# Mutating a nanobody against a bacterial SCP2 domain-containing protein

Our target is a bacterial SCP2 domain-containing protein: MAYTDVKETFEKMPSVFNAEKAQGIDAAVQYFIEGAGGGNWFIELKDGNCRVEEGTHDSPKVTITMNTGIWLALVNQEMSGMQAAMSGKLKAQGDTMLAQKIPLIFPL

Our starting binder is a nanobody, numbered sequentially along its chain: QVQLQESGGGLVQAGGSLRLSCAASGSISSFSGVGWYRQAPGKQRELVAHSFFGSTTNYADSVKGRFTISRDNAKNTVYLQMNSLKPEDTAVYYCNALRGFAPGGGAEYWGQGTQVTVSS

Predicted complex (target, then binder):
């Protein structure tokens, strides 16, 4: 069943967290989800654990910005991350290699 | 599933050049990132070069200015041009590809590796 609520997608992440894929990572990823139903969330990875919270992290290694529709399309696998990035509908600043590991760490 | 096949490795004199190729069995235009890693005997695998499509390219400090990653989407091939090779570059080189960018739908693919040996 497809997700329709951005907040729900972030709330579900800890339940699918793959600690093996997060080994050796000590960093935070910041998401800014724009538009109706959006908000700010961050994922903090530390010592093989995760913390997923609404808000803004003090020192993220990468910041990712997109609108609500793009986020839901990506999470529901209706659009590829590369399609979003090439079209200018997704912006990433910082450690983009870390950002690309998030789908492996959180297989929603 | 996507399969990655490296080629272009071999024995080369210090100061020489090699071009590694990584052929993909599927379209690489769908990958969000492609890269090269290497592993020397007794050492951990290390990043050599990584390319985020439409954005930044990252290189290990030890190879900056000497190595260049590139891709040809029409040929489904990723390249690593290695110039001014040093004995310290001796390693097995692995191709890596990543699909996905948001939670869900991610995949990581590795090639089997190609040996590069740089003689002094």
């Amino acid at each position: 069943m497809a997700y329709t609520d951005v907040k729900e997608t972030f709330e579900k992440m800890p339940s699918v967290f793959n600690a093996e894929k997060a080994q050796g990572i000590d960093a935070a990823v910041q998401y800014f989800i724009e538009g109706a139903g959006g908000g700010n969330w961050f994922i903090e990875l530390k010592d093989g654990n995760c913390r997923v919270e609404e808000g803004t992290h003090d020192s993220p290694k990468v910041t990712i910005t997109m609108n609500t529709g793009i986020w839901l399309a990506l999470v529901n696998q209706e659009m590829s991350g590369m399609q979003a990035a090439m079209s200018g509908k997704l912006k990433a600043q910082g450690d983009t290699m870390l950002a690309q590991k998030i789908p492996l760490i959180f297989p929603l | 599933q996507v399969q990655l096949q490296e080629s272009g490795g071999g024995l080369v004199q210090a100061g020489g050049s090699l071009r590694l190729s990584c052929a993909a069995s599927g379209s690489i235009s769908s990958f969000s990132g492609v890269g090269w890693y290497r592993q020397a005997p007794g050492k951990q695998r290390e990043l050599v070069a990584h390319s985020f499509f439409g954005s930044t390219t990252n290189y290990a400090d030890s190879v900056k200015g000497r190595f260049t990653i590139s891709r040809d989407n029409a040929k489904n091939t990723v390249y690593l041009q290695m110039n001014s090779l040093k004995p310290e570059d001796t390693a097995v080189y692995y191709c890596n590809a990543l699909r996905g960018f948001a939670p869900g739908g991610g995949a990581e693919y590795w090639g089997q590796g190609t040996q590069v040996t740089v003689s002094s």

All the structures and binding effects I describe are computed, not measured.

Candidate 1. Given His50Val, the variant is expected to fall short of the starting design, our first template, in binding the target. In CDR2, His50 rests against the target's Met97 and hydrogen-bonds to its Gln100. The variant cannot be placed reliably, but valine is shorter and its side chain cannot hydrogen-bond, which plausibly explains the loss.

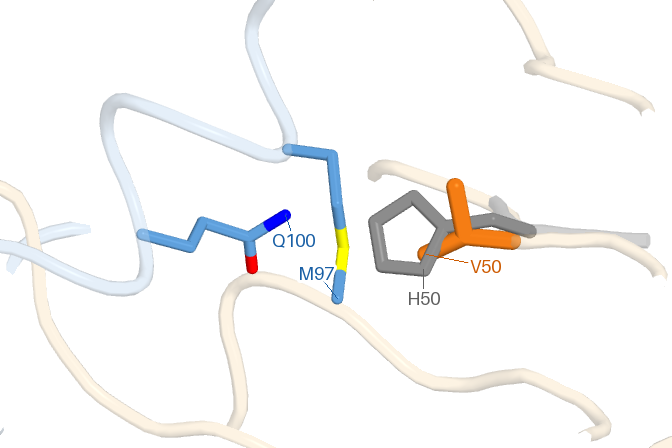
His50Val, with the old side chain gray, the new one orange, and target residues Met97 and Gln100 blue. Each close-up shows one of several predicted models, with close polar atoms joined by dashes; a bond that most other predictions lack is treated as absent in the text.

Candidate 2. The way I read the prediction, Phe101Leu with Ala102Gly is a gain for binding. In CDR3, Leu101 keeps the target's Leu90 and Ala99, gives up Ile64 and Gln100, and picks up Gly81. Gly102 loses alanine's packing against target Trp71 and Leu74, while the binder's Pro103 shifts from target Met13, Ile102 and Leu108 toward Leu74 and Val75. Smaller residues may let the loop settle differently, though I cannot credit either alone. Both enter the template.

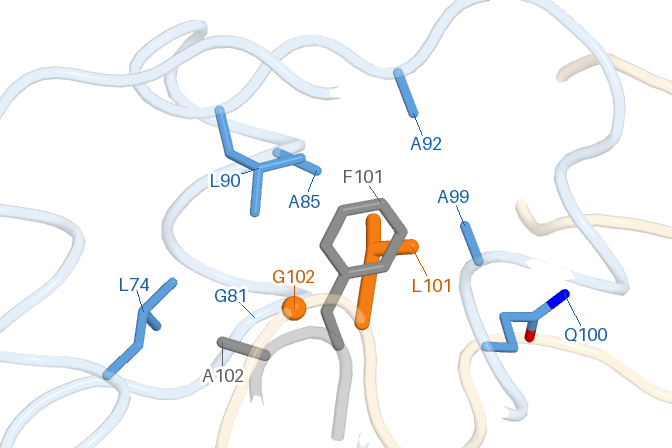
Phe101Leu and Ala102Gly among target residues including Leu74, Gly81, Leu90 and Ala99.

Candidate 3. Leu98Phe with Gly102Arg in the binder is expected to lower affinity sharply. In the template, Leu98 lies against the target's Gln100, and Gly102 just grazes its Leu90, Ala99 and Pro103. No dependable pose emerges, so I can only suspect that the added bulk, or a charge beside nonpolar residues, is unwelcome.

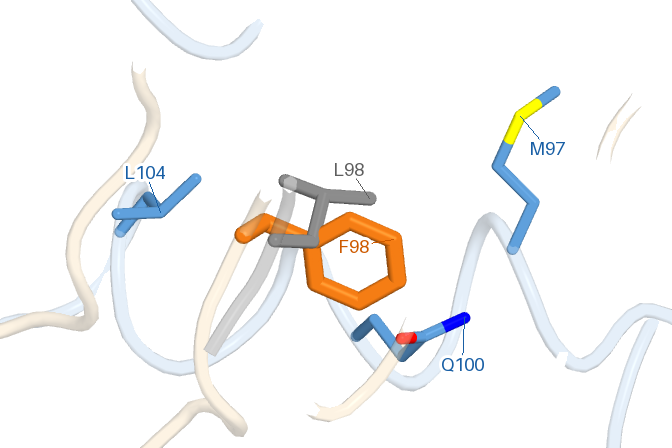
Leu98Phe laid onto the template's pose, with target Met97, Gln100 and Leu104.

Candidate 4. Swapping in Ser29Thr and Pro103Leu is predicted to leave a much weaker binder. Ser29, in CDR1, only brushes target Met82, whereas the binder's Pro103 sits on a hydrophobic patch formed by target Trp71, Leu74 and Val75. Leucine may be too long there, but the new contacts are uncertain and the two effects cannot be separated.

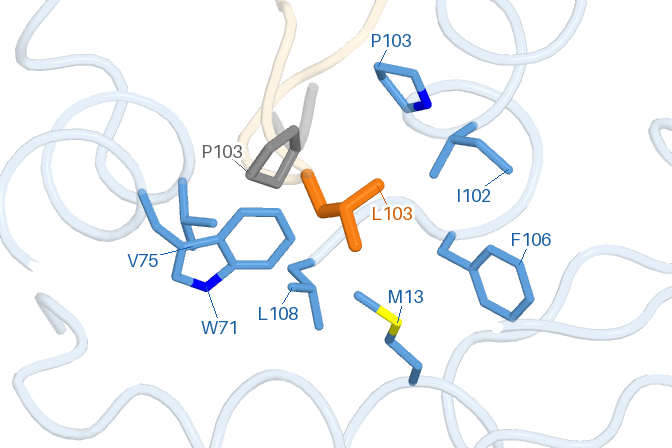
Pro103Leu with target residues including Met13, Trp71 and Val75.

Candidate 5. If we make Phe31Leu and Gly105Ala, the binder is predicted to bind about equally well. Its residue 31 skims target Met82 before and after. Its residue 105 stays in light contact with target Gln77, and as alanine also grazes target Pro103. Such marginal contacts fit the neutral result, and the template stays unchanged.

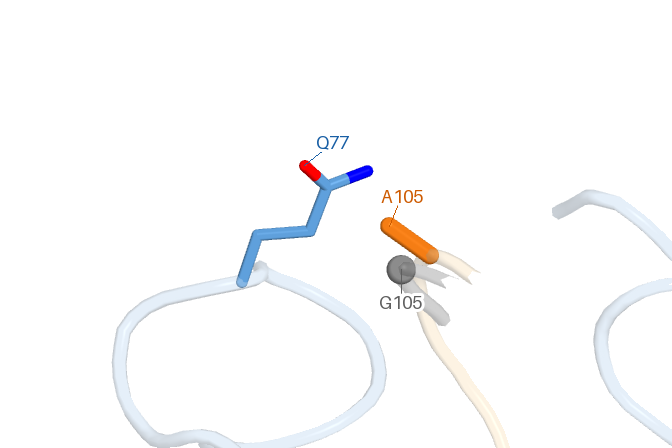
Gly105Ala beside target Gln77.

Candidate 6. With Thr56Met and Leu98Ile, affinity is estimated to be far lower than the template's. Thr56 hardly reaches target Thr96, while Leu98 leans on target Gln100. Isoleucine branches closer to the backbone and might spoil that fit, but without a trustworthy pose, the longer methionine is also a suspect.

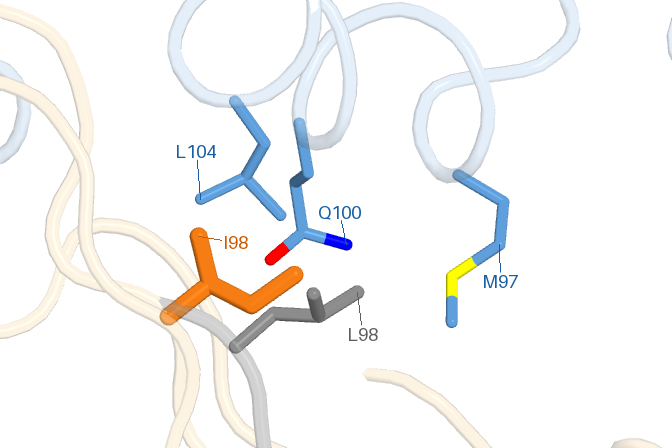
Leu98Ile with target Met97, Gln100 and Leu104.

Candidate 7. Given Gly33Phe and Gly104Trp, the variant is expected to fall far short of the template. The backbone of Gly33 hydrogen-bonds to target Gln100, and Gly104 lightly touches target Leu74 and Pro103. The variant's placement is unresolved. Large rings could crowd either site, or rule out backbone shapes that glycine allows.

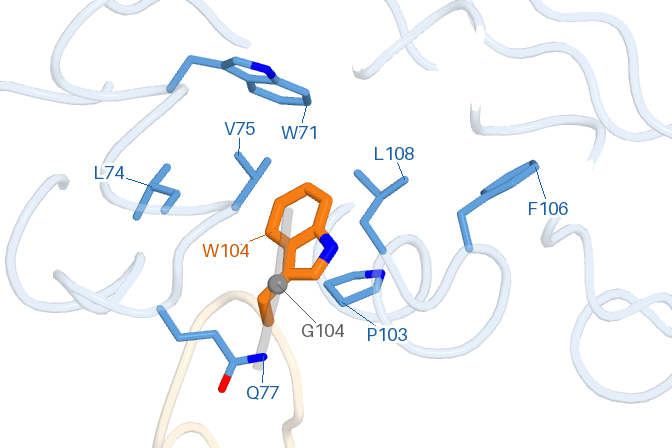
Gly104Trp with target residues including Trp71, Leu74, Val75 and Pro103.

Candidate 8. As I see it, Gly102Val with Gly106His is a large predicted loss for binding. Both glycines make only glancing contact, Gly102 with target Leu90, Ala99 and Pro103, and Gly106 with target Pro103 and Leu104. Their replacements cannot be located with confidence. As with candidate 3, I suspect binder position 102 has little room, though again a second mutation clouds the matter.

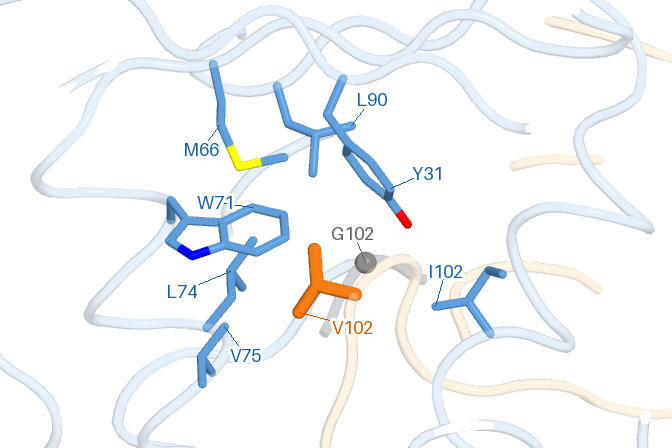
Gly102Val with target residues including Tyr31, Trp71, Leu74 and Leu90.

Candidate 9. Ser29Pro with Phe52Leu in the binder is expected to reduce affinity greatly. Ser29 is at the fringe, near target Met82, while the Phe52 ring covers target Thr96 and Gln100. Leucine might cover them less well, or proline might distort CDR1. There is no reliable structure to decide between these ideas.

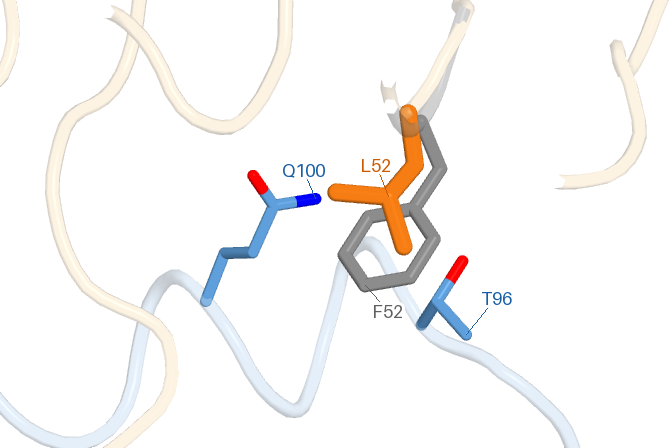
Phe52Leu laid onto the template's pose, with target Thr96 and Gln100.

Candidate 10. Swapping in Ser29Arg and Leu101Pro is predicted to weaken the binder severely. Ser29 has little contact to lose, but Leu101 nestles against target Gly81, Leu90 and Ala99. Proline would shorten that reach and constrain the loop's backbone. This is inference, since the pose is uncertain and the arginine may contribute.

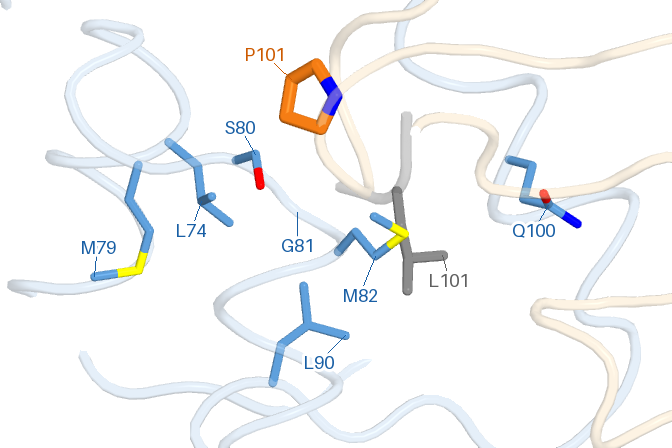
Leu101Pro laid onto the template's pose, with target residues including Gly81, Met82 and Leu90.

Candidate 11. If we make Pro103Val, the binder is predicted to bind far better. Valine meets the same target residues as proline: Trp71, Leu74 and Val75. What changes is next door, where the backbone of the binder's Gly102 gains hydrogen bonds to target Tyr31 and to the backbone of target Ala99. I infer that removing proline's ring frees the loop to form them, while compact valine still fits the patch. This becomes the template.

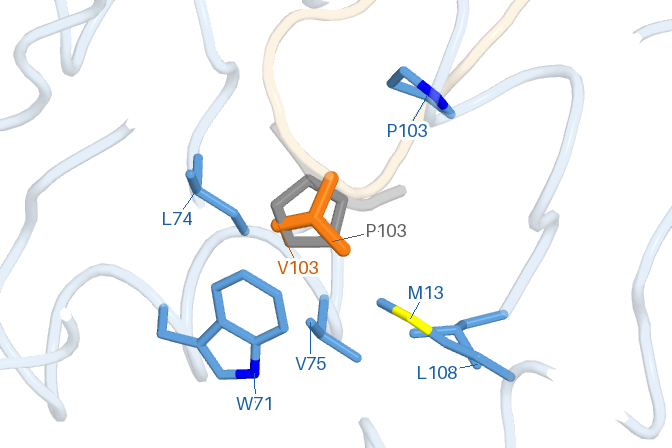
Pro103Val with target residues including Trp71, Leu74 and Val75.

Candidate 12. With Phe53Leu and Gly105Asp, affinity is estimated to be higher than the template's. Phe53 spans target Met82, Ala85 and Met86, whereas Leu53 keeps only Met86. Asp105 now packs against target Gln77, which glycine scarcely reaches, and the binder's Glu108 loses a salt bridge to target Lys21. These mixed changes do not clearly explain the gain. Both mutations carry forward.

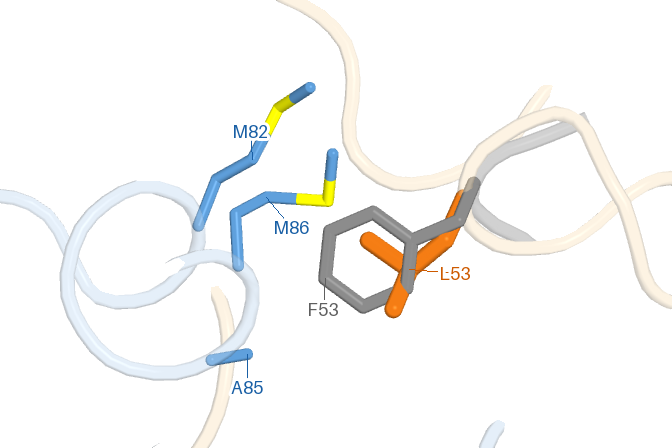
Phe53Leu with target Met82, Ala85 and Met86.

Candidate 13. Given His50Trp and Phe52Asn, the variant is expected to surpass the template. Tryptophan, like histidine and unlike valine, offers a ring and a polar nitrogen, and it keeps both the packing on target Met97 and the hydrogen bond to target Gln100. Asn52 still lies against target Thr96, but replaces ring packing on Gln100 with a hydrogen bond. Nearby, the binder's Ser32 and Leu53 gain contact with target Met82, and Ser32 now bonds to Gln100 through backbone. Its Gly33 loses the bond to Gln100, and its Glu108 a salt bridge to target Lys101. The pair may suit the glutamine's amide better, and both join the template.

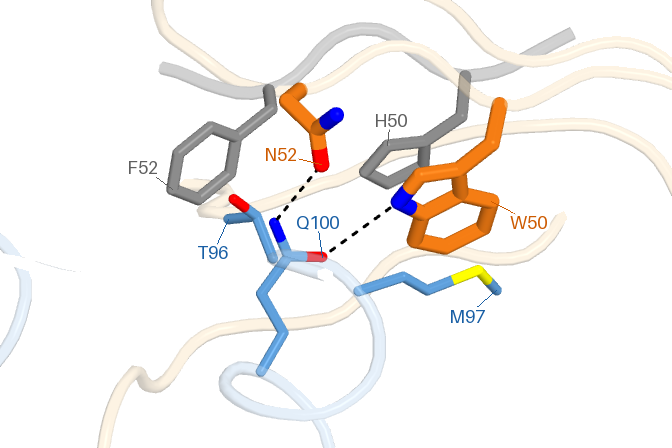
His50Trp and Phe52Asn with target Thr96, Met97 and Gln100.

Candidate 14. To my eye, Asn52Thr with Val103Leu is a heavy loss for predicted binding. No convincing pose is found. Threonine may not reproduce asparagine's bond to target Gln100, and leucine may overfill valine's place on target Trp71, Leu74 and Val75. Leucine at binder position 103 also appears in candidate 4, but in neither case alone.

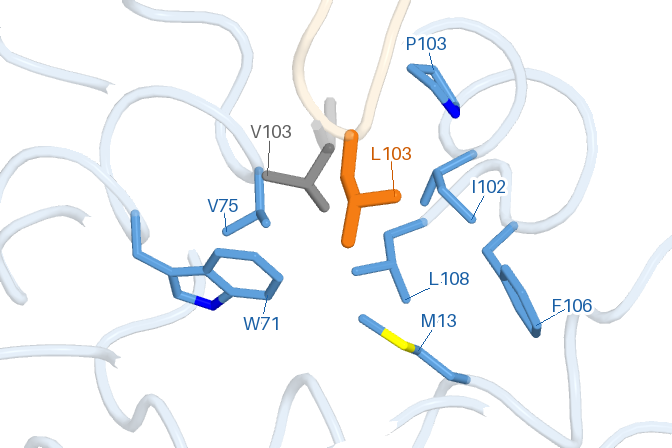
Val103Leu with target residues including Met13, Trp71 and Val75.

Candidate 15. Asn52Phe with Val103Pro in the binder is expected to lower affinity steeply. Both restore starting residues. Phe52 lies against target Thr96 and Gln100, but neither it nor Trp50 now hydrogen-bonds to Gln100, although the binder's Ser32 and Gly33 recover their earlier bonds. Proline touches the same patch as valine. Candidate 11 suggests that proline bears some of the blame, and the lost bonds may add to it.

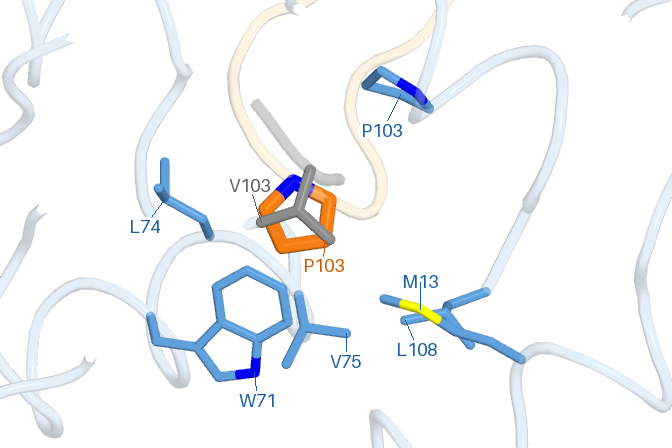
Val103Pro with target residues including Trp71, Leu74 and Val75.

Candidate 16. Swapping in Asn52Phe and Gly104Asn is predicted to leave a far weaker binder. Where glycine makes only faint contact, Asn104 packs against target Leu74 and hydrogen-bonds to the target backbone at Leu74, Met79 and Gly81. The binder's Glu108 also regains its bridge to target Lys101. But its residue 52 loses the bond to target Gln100, its Ser32 stops packing there, and its Asp105 comes off target Gln77. New hydrogen bonds, then, do not guarantee a predicted gain, though I cannot assign this loss to either mutation.

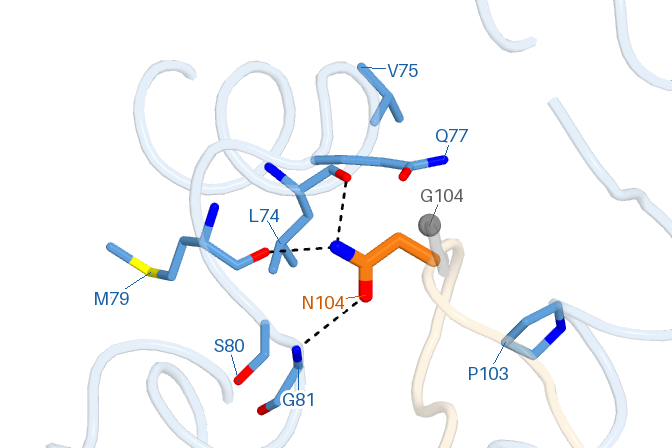
Gly104Asn with target residues including Leu74, Gln77, Met79 and Gly81.

The best design overall is candidate 13, predicted to bind far better than the start, with a confidently modelled interface. It carries His50Trp, Phe52Asn, Phe53Leu, Phe101Leu, Ala102Gly, Pro103Val and Gly105Asp.

Here is its sequence: QVQLQESGGGLVQAGGSLRLSCAASGSISSFSGVGWYRQAPGKQRELVAWSNLGSTTNYADSVKGRFTISRDNAKNTVYLQMNSLKPEDTAVYYCNALRGLGVGDGAEYWGQGTQVTVSS

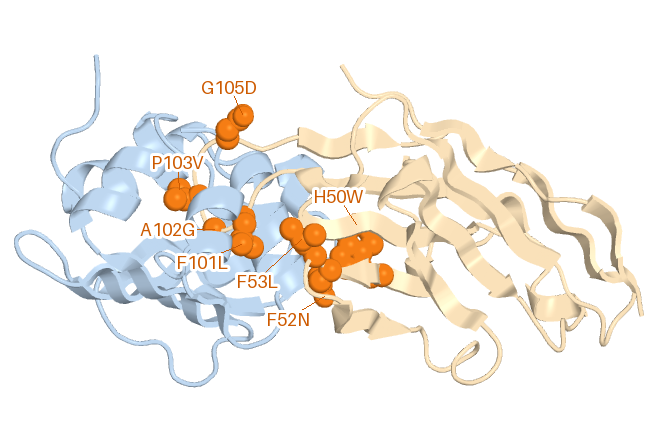
The final complex, with the target pale blue, the binder pale orange, and side chains that differ from the start as orange spheres.

So what does this target want? Around its Thr96, Met97 and Gln100, the predictions favor side chains that both pack and hydrogen-bond: the binder's Trp50 and Asn52 together, supported by Ser32, Leu47 and Leu98. In CDR3 they favor modest size. Leu101 lies against target Leu90 and Ala99, Gly102 offers its backbone to target Tyr31 and Ala99, and Val103 covers target Trp71, Leu74 and Val75. That valine is the only gain traced to a single mutation. Toward the edges, the binder's Leu53 meets target Met82, Asp105 meets target Gln77, and Glu108 pairs with target Lys21 in the final model.

The predictions argue against valine at binder position 50 and proline at 103. With less certainty, because these mutations come in pairs, they also discourage leucine at 103, proline at 101, replacing Leu98, returning to Phe52 beside Trp50, and putting bulky residues in place of the glycines at 33, 102, 104 and 106.